Designing a minibinder against actinodefensin-associated protein B

The target is actinodefensin-associated protein B from an unclassified Streptomyces, or possibly one domain of it.

Target sequence: MTTTPSTTPPPLPQLPPPGTPLRLGERVTLTPLPFGGAVLAAGSSLAVSDCGERDAEILGRLLGVGVPPPEAGAPVARFTAQLIAAGWLVPDRSS

Starting binder sequence: SYALAVKVQYKILKRYFKALPSEEAKKDEKELDELIENISDPKELLAKMKKMYDKYEKKAKAQ

All structures and outcomes here are model predictions, and none has been tested by experiment.

Q: Characterise the predicted binding outcome of swapping the starting binder's Lys11 to Arg and Arg15 to Asn together.

A: Improved binding is predicted. Both residues sit in the binder's first helix. Lys11 lies against the target's Val39 and Asp50, while Arg11 touches Val39 and Val48 and forms a salt bridge with Asp50. Asn15 keeps Arg15's contacts with the target's Leu33 and Pro34, but hydrogen-bonds to the backbone of Phe35 instead of Pro34 and Gly36. The salt bridge is a plausible benefit, though neither swap can be credited alone. This design becomes the parent, the best so far, on which the next round builds.

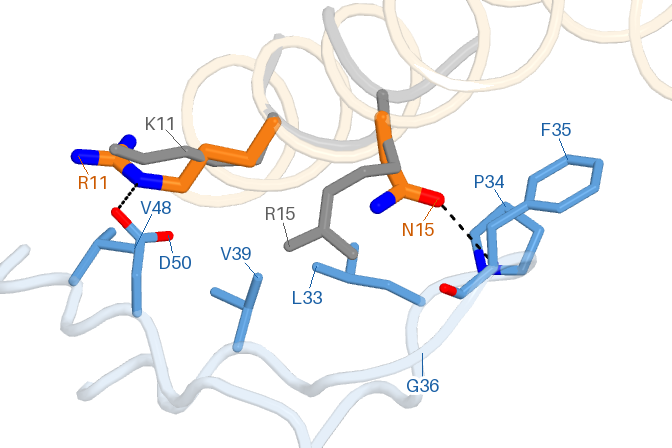
Lys11 to Arg and Arg15 to Asn, with old side chains in gray, new ones in orange, and target residues including Leu33, Phe35, Val39 and Asp50 in blue. The close-ups each come from a single predicted structure, whose polar contacts are dashed; a bond that most other predictions lack is treated as absent in the text.

Q: Is Leu4 to Ile expected to be affinity-enhancing or affinity-reducing?

A: Expected to be reducing. Leu4, early in the first helix, rests on the target's Ala41, Ala42 and Leu46, and Ile4 no longer reaches Ala42. Isoleucine is equally hydrophobic but branches closer to the backbone, so its shape may fit this patch less well. Leu4 stays.

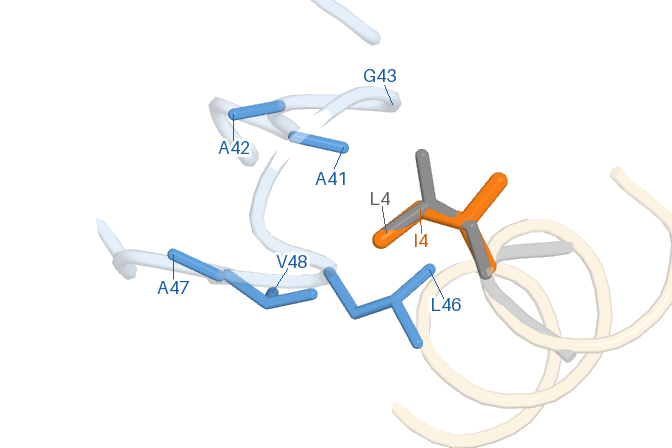
Leu4 to Ile, with the target's Ala41, Ala42 and Leu46.

Q: Is predicted binding lost with Ala3 to Ile?

A: Yes, it declines sharply. Ala3, in the first helix, has no lasting contact with the target, yet with Ile3 the model cannot place the binder reliably. The extra bulk might disturb the helix, but the contacts offer no explanation. The swap is dropped.

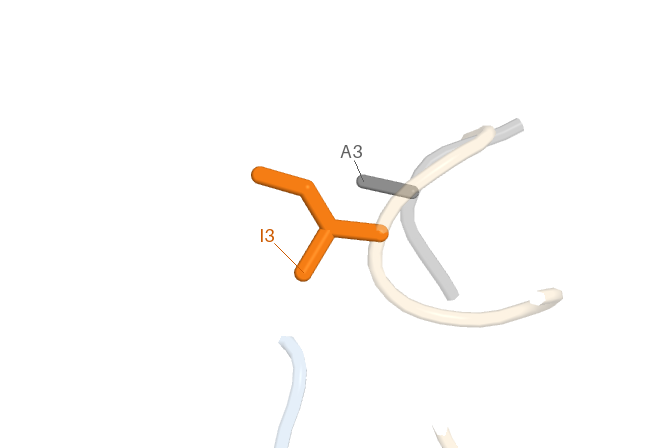
Ala3 to Ile, with no target residue near enough to be drawn.

Q: Characterise the predicted binding outcome of Arg11 to Val.

A: Impaired binding is predicted. Arg11 spans the target's Val39 and Val48 and pairs with Asp50, whereas the Val11 design has no dependable bound arrangement. A short, uncharged side chain cannot form the salt bridge, which probably contributes to the decline. The parent keeps Arg11.

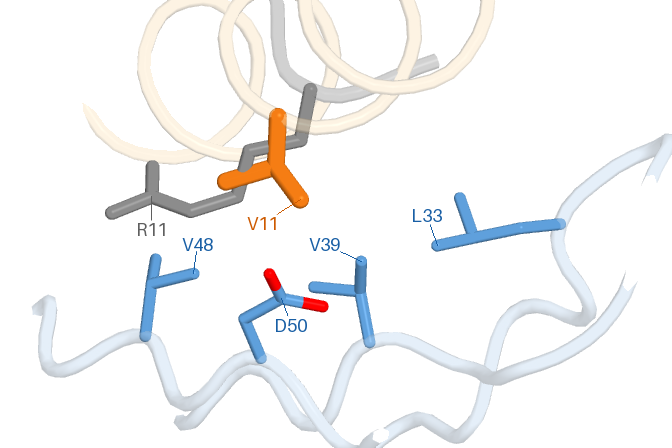
Arg11 to Val, with the target's Leu33, Val39, Val48 and Asp50.

Q: Is Gln63 to Asn expected to enhance or reduce affinity?

A: Expected to reduce it. The swap shortens the amide side chain at the binder's C-terminus, just beyond the third helix. Neither residue touches the target consistently, so the contacts leave the result unexplained. Gln63 is retained.

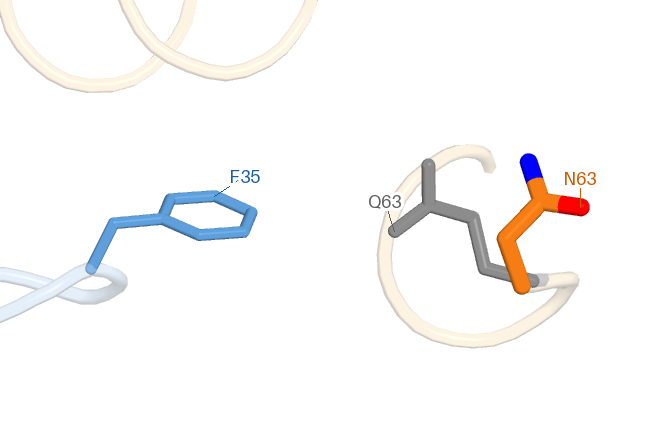
Gln63 to Asn, with the target's Phe35.

Q: Does the model predict that binding is lost with Ala60 to Ser?

A: Yes, predicted binding declines. Ala60, in the third helix, touches the target's Phe35, and so does Ser60. A polar hydroxyl may suit the aromatic ring less well than a plain methyl group, and serine is also a poorer helix former. The parent is unchanged.

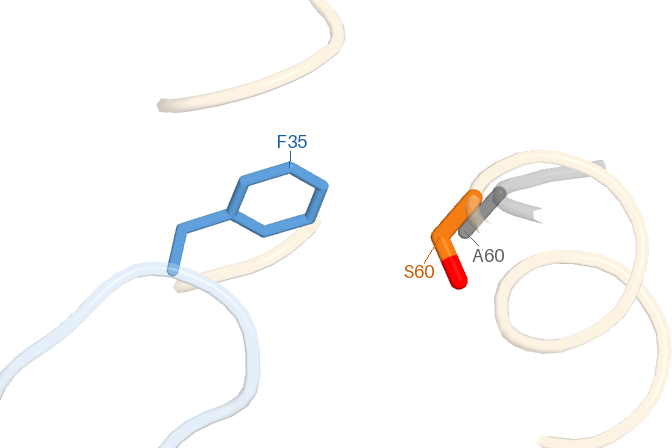
Ala60 to Ser, with the target's Phe35.

Q: Characterise the computed binding outcome of Gln63 to Val.

A: Computed binding is impaired. Like glutamine, valine makes no stable target contact from the end of the chain. A hydrophobic replacement thus falls short just as the polar one does, for no reason visible at the interface. Gln63 stays.

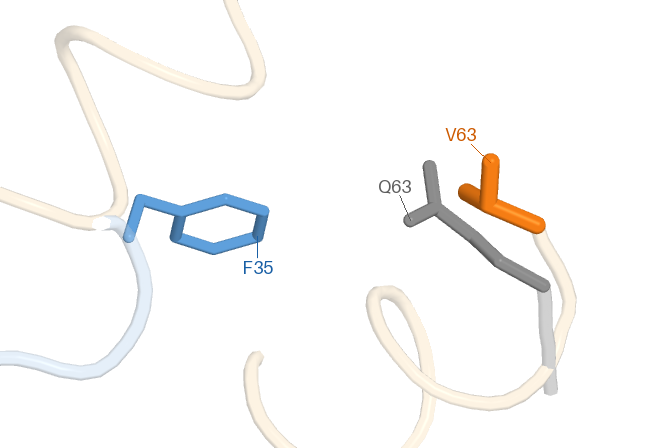
Gln63 to Val, with the target's Phe35.

Q: Is Lys50 to Glu in the binder expected to be affinity-enhancing or affinity-reducing?

A: Expected to be enhancing. This third-helix position makes no regular contact with the target before or after the charge reversal. Elsewhere, Arg11 now lies against the target's Asp50 as well as forming its salt bridge, and Asn15 gains side-by-side contact with the target's Phe35. The effect is presumably indirect, perhaps through a better charge balance in the lysine-rich binder. Glu50 joins Arg11 and Asn15 in the new parent.

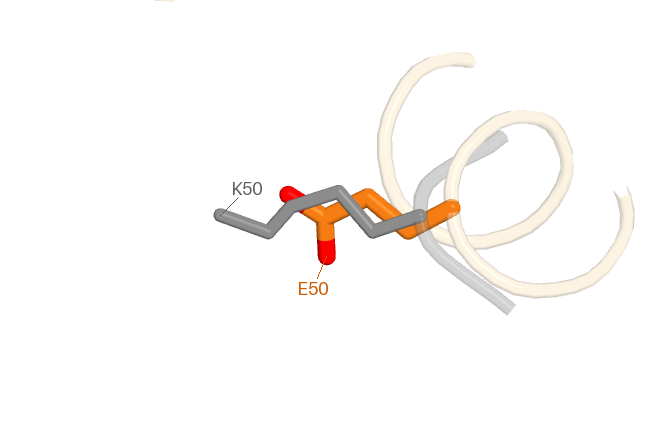
The binder's Lys50 to Glu, with no target residue close enough to show.

Q: Is predicted binding lost when Arg11 to Val is combined with Gln63 to Met?

A: Yes, it falls steeply. Val11 touches the target's Leu33 and Val39 but gives up Val48 and Asp50, salt bridge included. Met63, like Gln63, has no persistent target contact. The binder's Val8 also comes away from the target's Thr31, and Asn15 stops nestling against Pro34 and Phe35. Val11 is the likelier cause, since it is unfavorable alone in the earlier parent, but a contribution from Met63 cannot be excluded. Neither swap is kept.

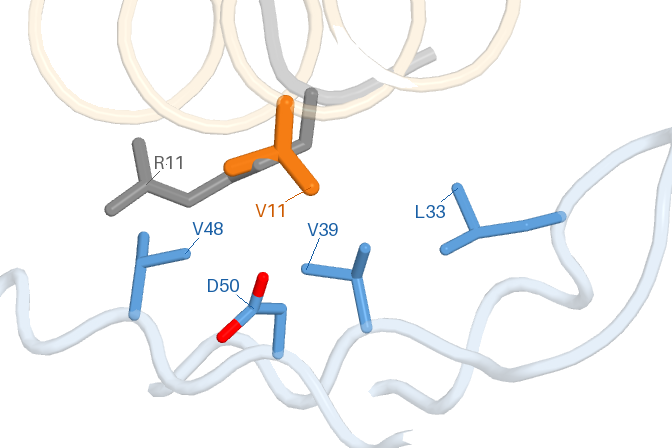
Arg11 to Val, with the target's Leu33, Val39, Val48 and Asp50 around it.

Q: Characterise the predicted binding outcome of Gln9 to Ile.

A: Predicted binding is severely impaired. Gln9 belongs to the first helix but does not steadily engage the target, and with Ile9 no trustworthy complex emerges. No lost contact at this position accounts for that, although an effect on the binder's own fold is possible. Gln9 remains.

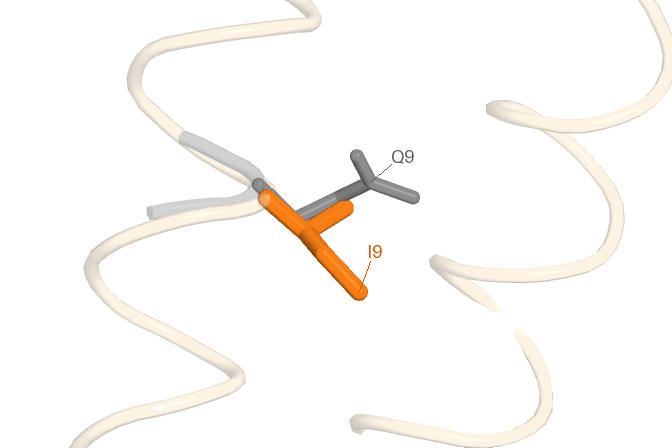
Gln9 to Ile, with no target residue within drawing range.

Q: Is Asp28 to Tyr expected to enhance or reduce affinity?

A: Expected to reduce it greatly. Asp28 sits in the second helix without a lasting target contact, and Tyr28 leaves the binder's placement uncertain. Trading a small acid for a large aromatic ring could upset charge or packing within the binder, but the interface gives no clue. The swap is discarded.

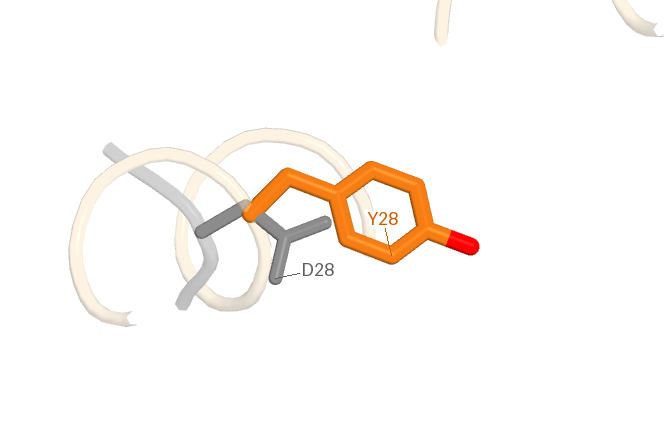
Asp28 to Tyr, with no target residue nearby to draw.

Q: Is modelled binding lost with Arg11 to Phe?

A: Yes, it declines heavily. Arg11 covers the target's Val39, Val48 and Asp50, while the model finds no convincing way to dock the Phe11 design. A rigid, nonpolar ring might suit the valines, but it offers no charge to pair with the aspartate. Arg11 stays.

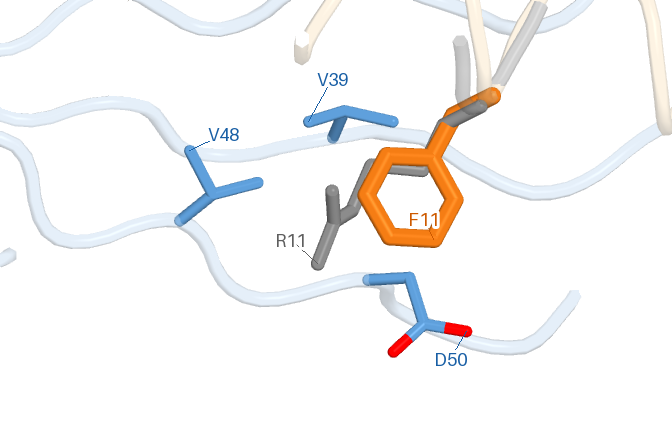
Arg11 to Phe, with the target's Val39, Val48 and Asp50.

Q: Characterise the predicted binding outcome of Arg11 to Gln.

A: Greatly impaired binding is predicted. Glutamine can donate hydrogen bonds, but it is shorter than arginine and neutral, and the complex can no longer be modelled with confidence. Polarity alone seems unable to replace arginine's pairing with the target's Asp50. The parent stands.

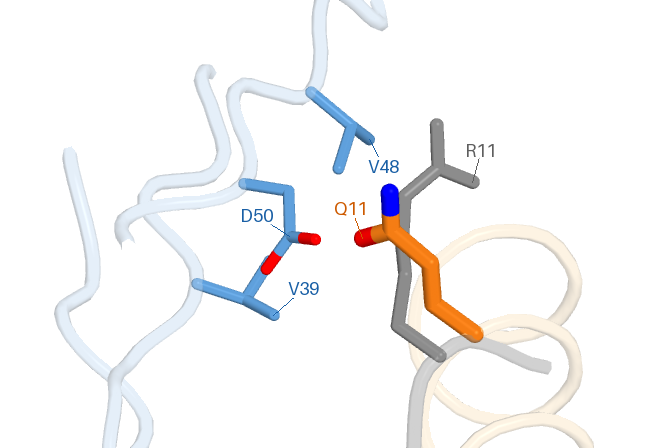
Arg11 to Gln, with the target's Val39, Val48 and Asp50.

Q: Is Arg11 to Ile expected to be affinity-enhancing or affinity-reducing?

A: Expected to be strongly reducing. Ile11 still touches the target's Val39, Val48 and Asp50, and adds Leu33, but the salt bridge is gone. Along the helix, the binder's Val8 loses Thr31, Ile12 loses Pro34, and Asn15 no longer lies against Phe35. Hydrophobic contact here apparently cannot make up for what arginine provides. Ile11 is set aside.

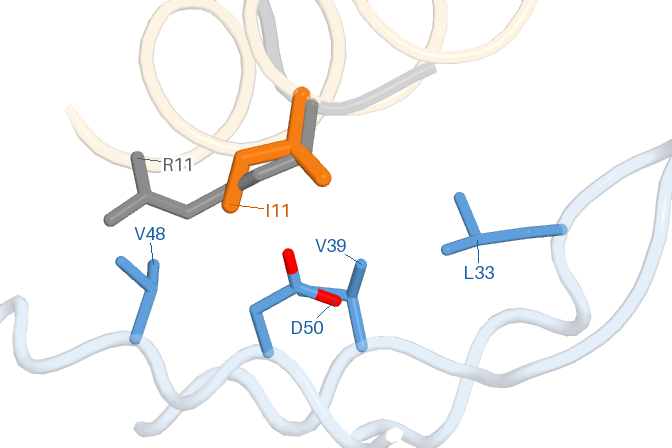
Arg11 to Ile, with the target's Leu33, Val39, Val48 and Asp50.

Q: Is predicted binding lost with Arg11 to Lys?

A: Yes, and by a wide margin. In this parent, Lys11 touches the same target residues as arginine, Val39, Val48 and Asp50, and even keeps the salt bridge, so the contacts do not explain the drop. Positive charge alone appears insufficient. Arginine's longer reach and flat guanidinium group, which can grip both oxygens of a carboxylate, may be what all its replacements lack. Arg11 is retained.

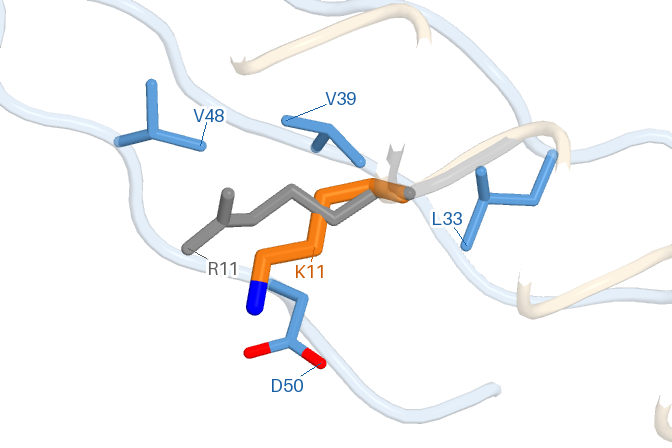
Arg11 to Lys, with the target's Leu33, Val39, Val48 and Asp50.

Q: Characterise the computed binding outcome of Tyr16 to Ile.

A: Computed binding is much impaired. Tyr16, in the first helix, leans on Pro34 and Phe35 in a target loop, and the Ile16 design settles into no reliable position. Aromatic rings stack well against proline and phenylalanine, and a smaller, branched side chain probably cannot supply that broad face. Tyr16 stays.

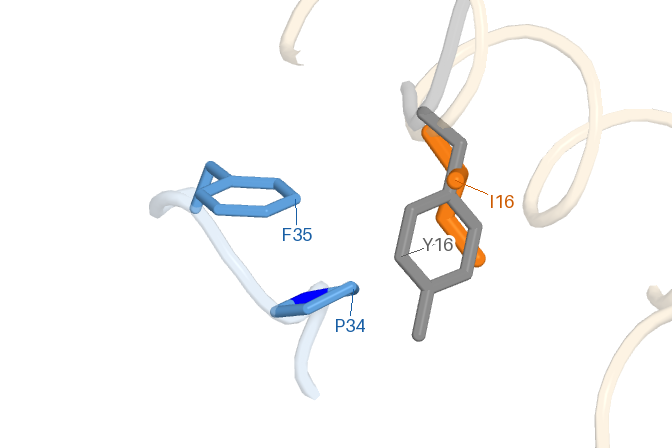
Tyr16 to Ile, with the target's Pro34 and Phe35.

Q: Is Leu4 to Phe expected to enhance or reduce affinity?

A: Expected to reduce it substantially. Leu4 fits against the target's Ala41, Ala42 and Leu46, but with Phe4 the binding mode becomes uncertain. The ring may be too bulky here. Together with the isoleucine result, this suggests that shape matters as well as hydrophobicity. Leu4 is kept.

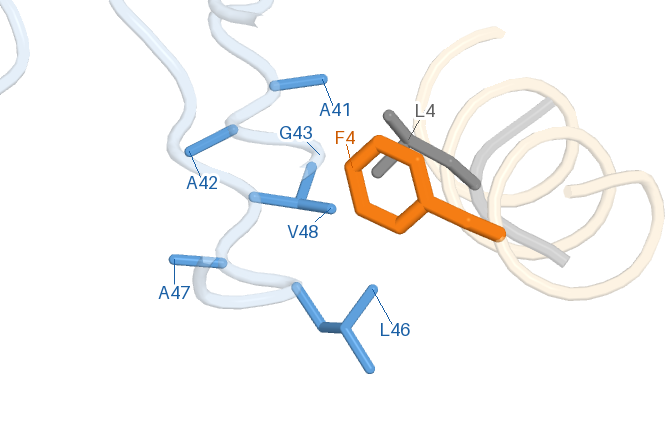
Leu4 to Phe, with the target's Ala41, Ala42, Leu46 and Val48.

Q: Is predicted binding lost with Ala19 to Gly?

A: No, a large gain is predicted. Ala19, at the end of the first helix, presses on the target's Phe35, which Gly19 only grazes. Arg11 also lies less closely against Asp50, though their salt bridge persists, and Ile12 loses Pro34. These losses do not explain the gain. Removing the methyl group may make room for Phe35, or glycine may ease the turn into the next loop, where the binder's Leu20 touches that ring. Gly19 is carried forward.

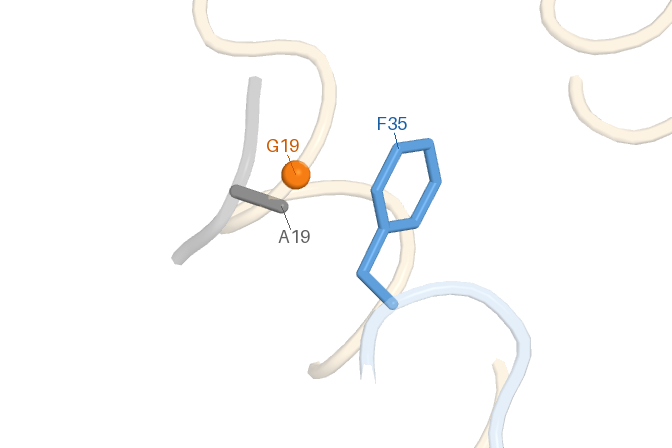
Ala19 to Gly, with the target's Phe35.

The best design overall carries Lys11 to Arg, Arg15 to Asn, Ala19 to Gly and Lys50 to Glu. It is predicted to bind far better than the starting binder, with a confidently modelled interface.

Final binder sequence: SYALAVKVQYRILKNYFKGLPSEEAKKDEKELDELIENISDPKELLAKMEKMYDKYEKKAKAQ

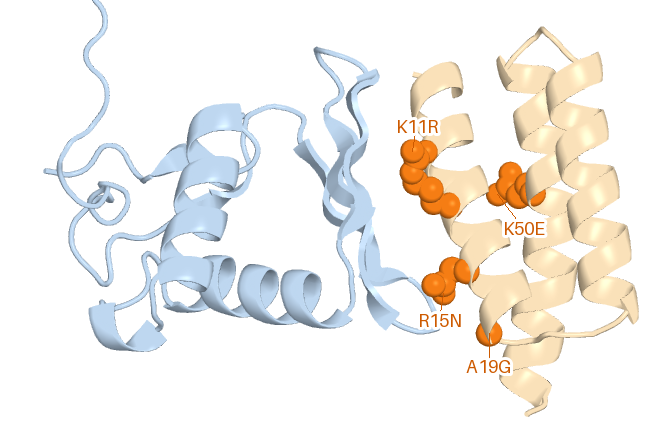
The whole final complex, with the target in pale blue, the binder in pale orange, and side chains that differ from the start as orange spheres.

The predictions favor a binder whose first helix carries most of the interface. Along the target's strands, they favor leucine at binder position 4 against Ala41 and Leu46, and arginine at 11, crossing Val39 and Val48 to pair with Asp50. Three supporting binder residues are never varied: Lys7 touches Val48 and hydrogen-bonds to the Leu46 backbone, Val8 meets Thr31, and Ile12 meets Leu33.

At the target's loop, the favored design has an aromatic Tyr16 against Pro34 and Phe35, with tiny Gly19 and hydrophobic Leu20 beside Phe35. Its Asn15 hydrogen-bonds to the backbone of Phe35 and Gly36, although that swap is never tested alone. Away from the interface, glutamate is preferred to lysine at binder position 50.

The predictions argue against isoleucine or phenylalanine at binder position 4, isoleucine at 16, serine at 60, and every replacement tried for Arg11, even lysine. They also disfavor bulky hydrophobic swaps at 3, 9 and 28 and the changes tried at 63, so a position without target contacts is not necessarily free to vary.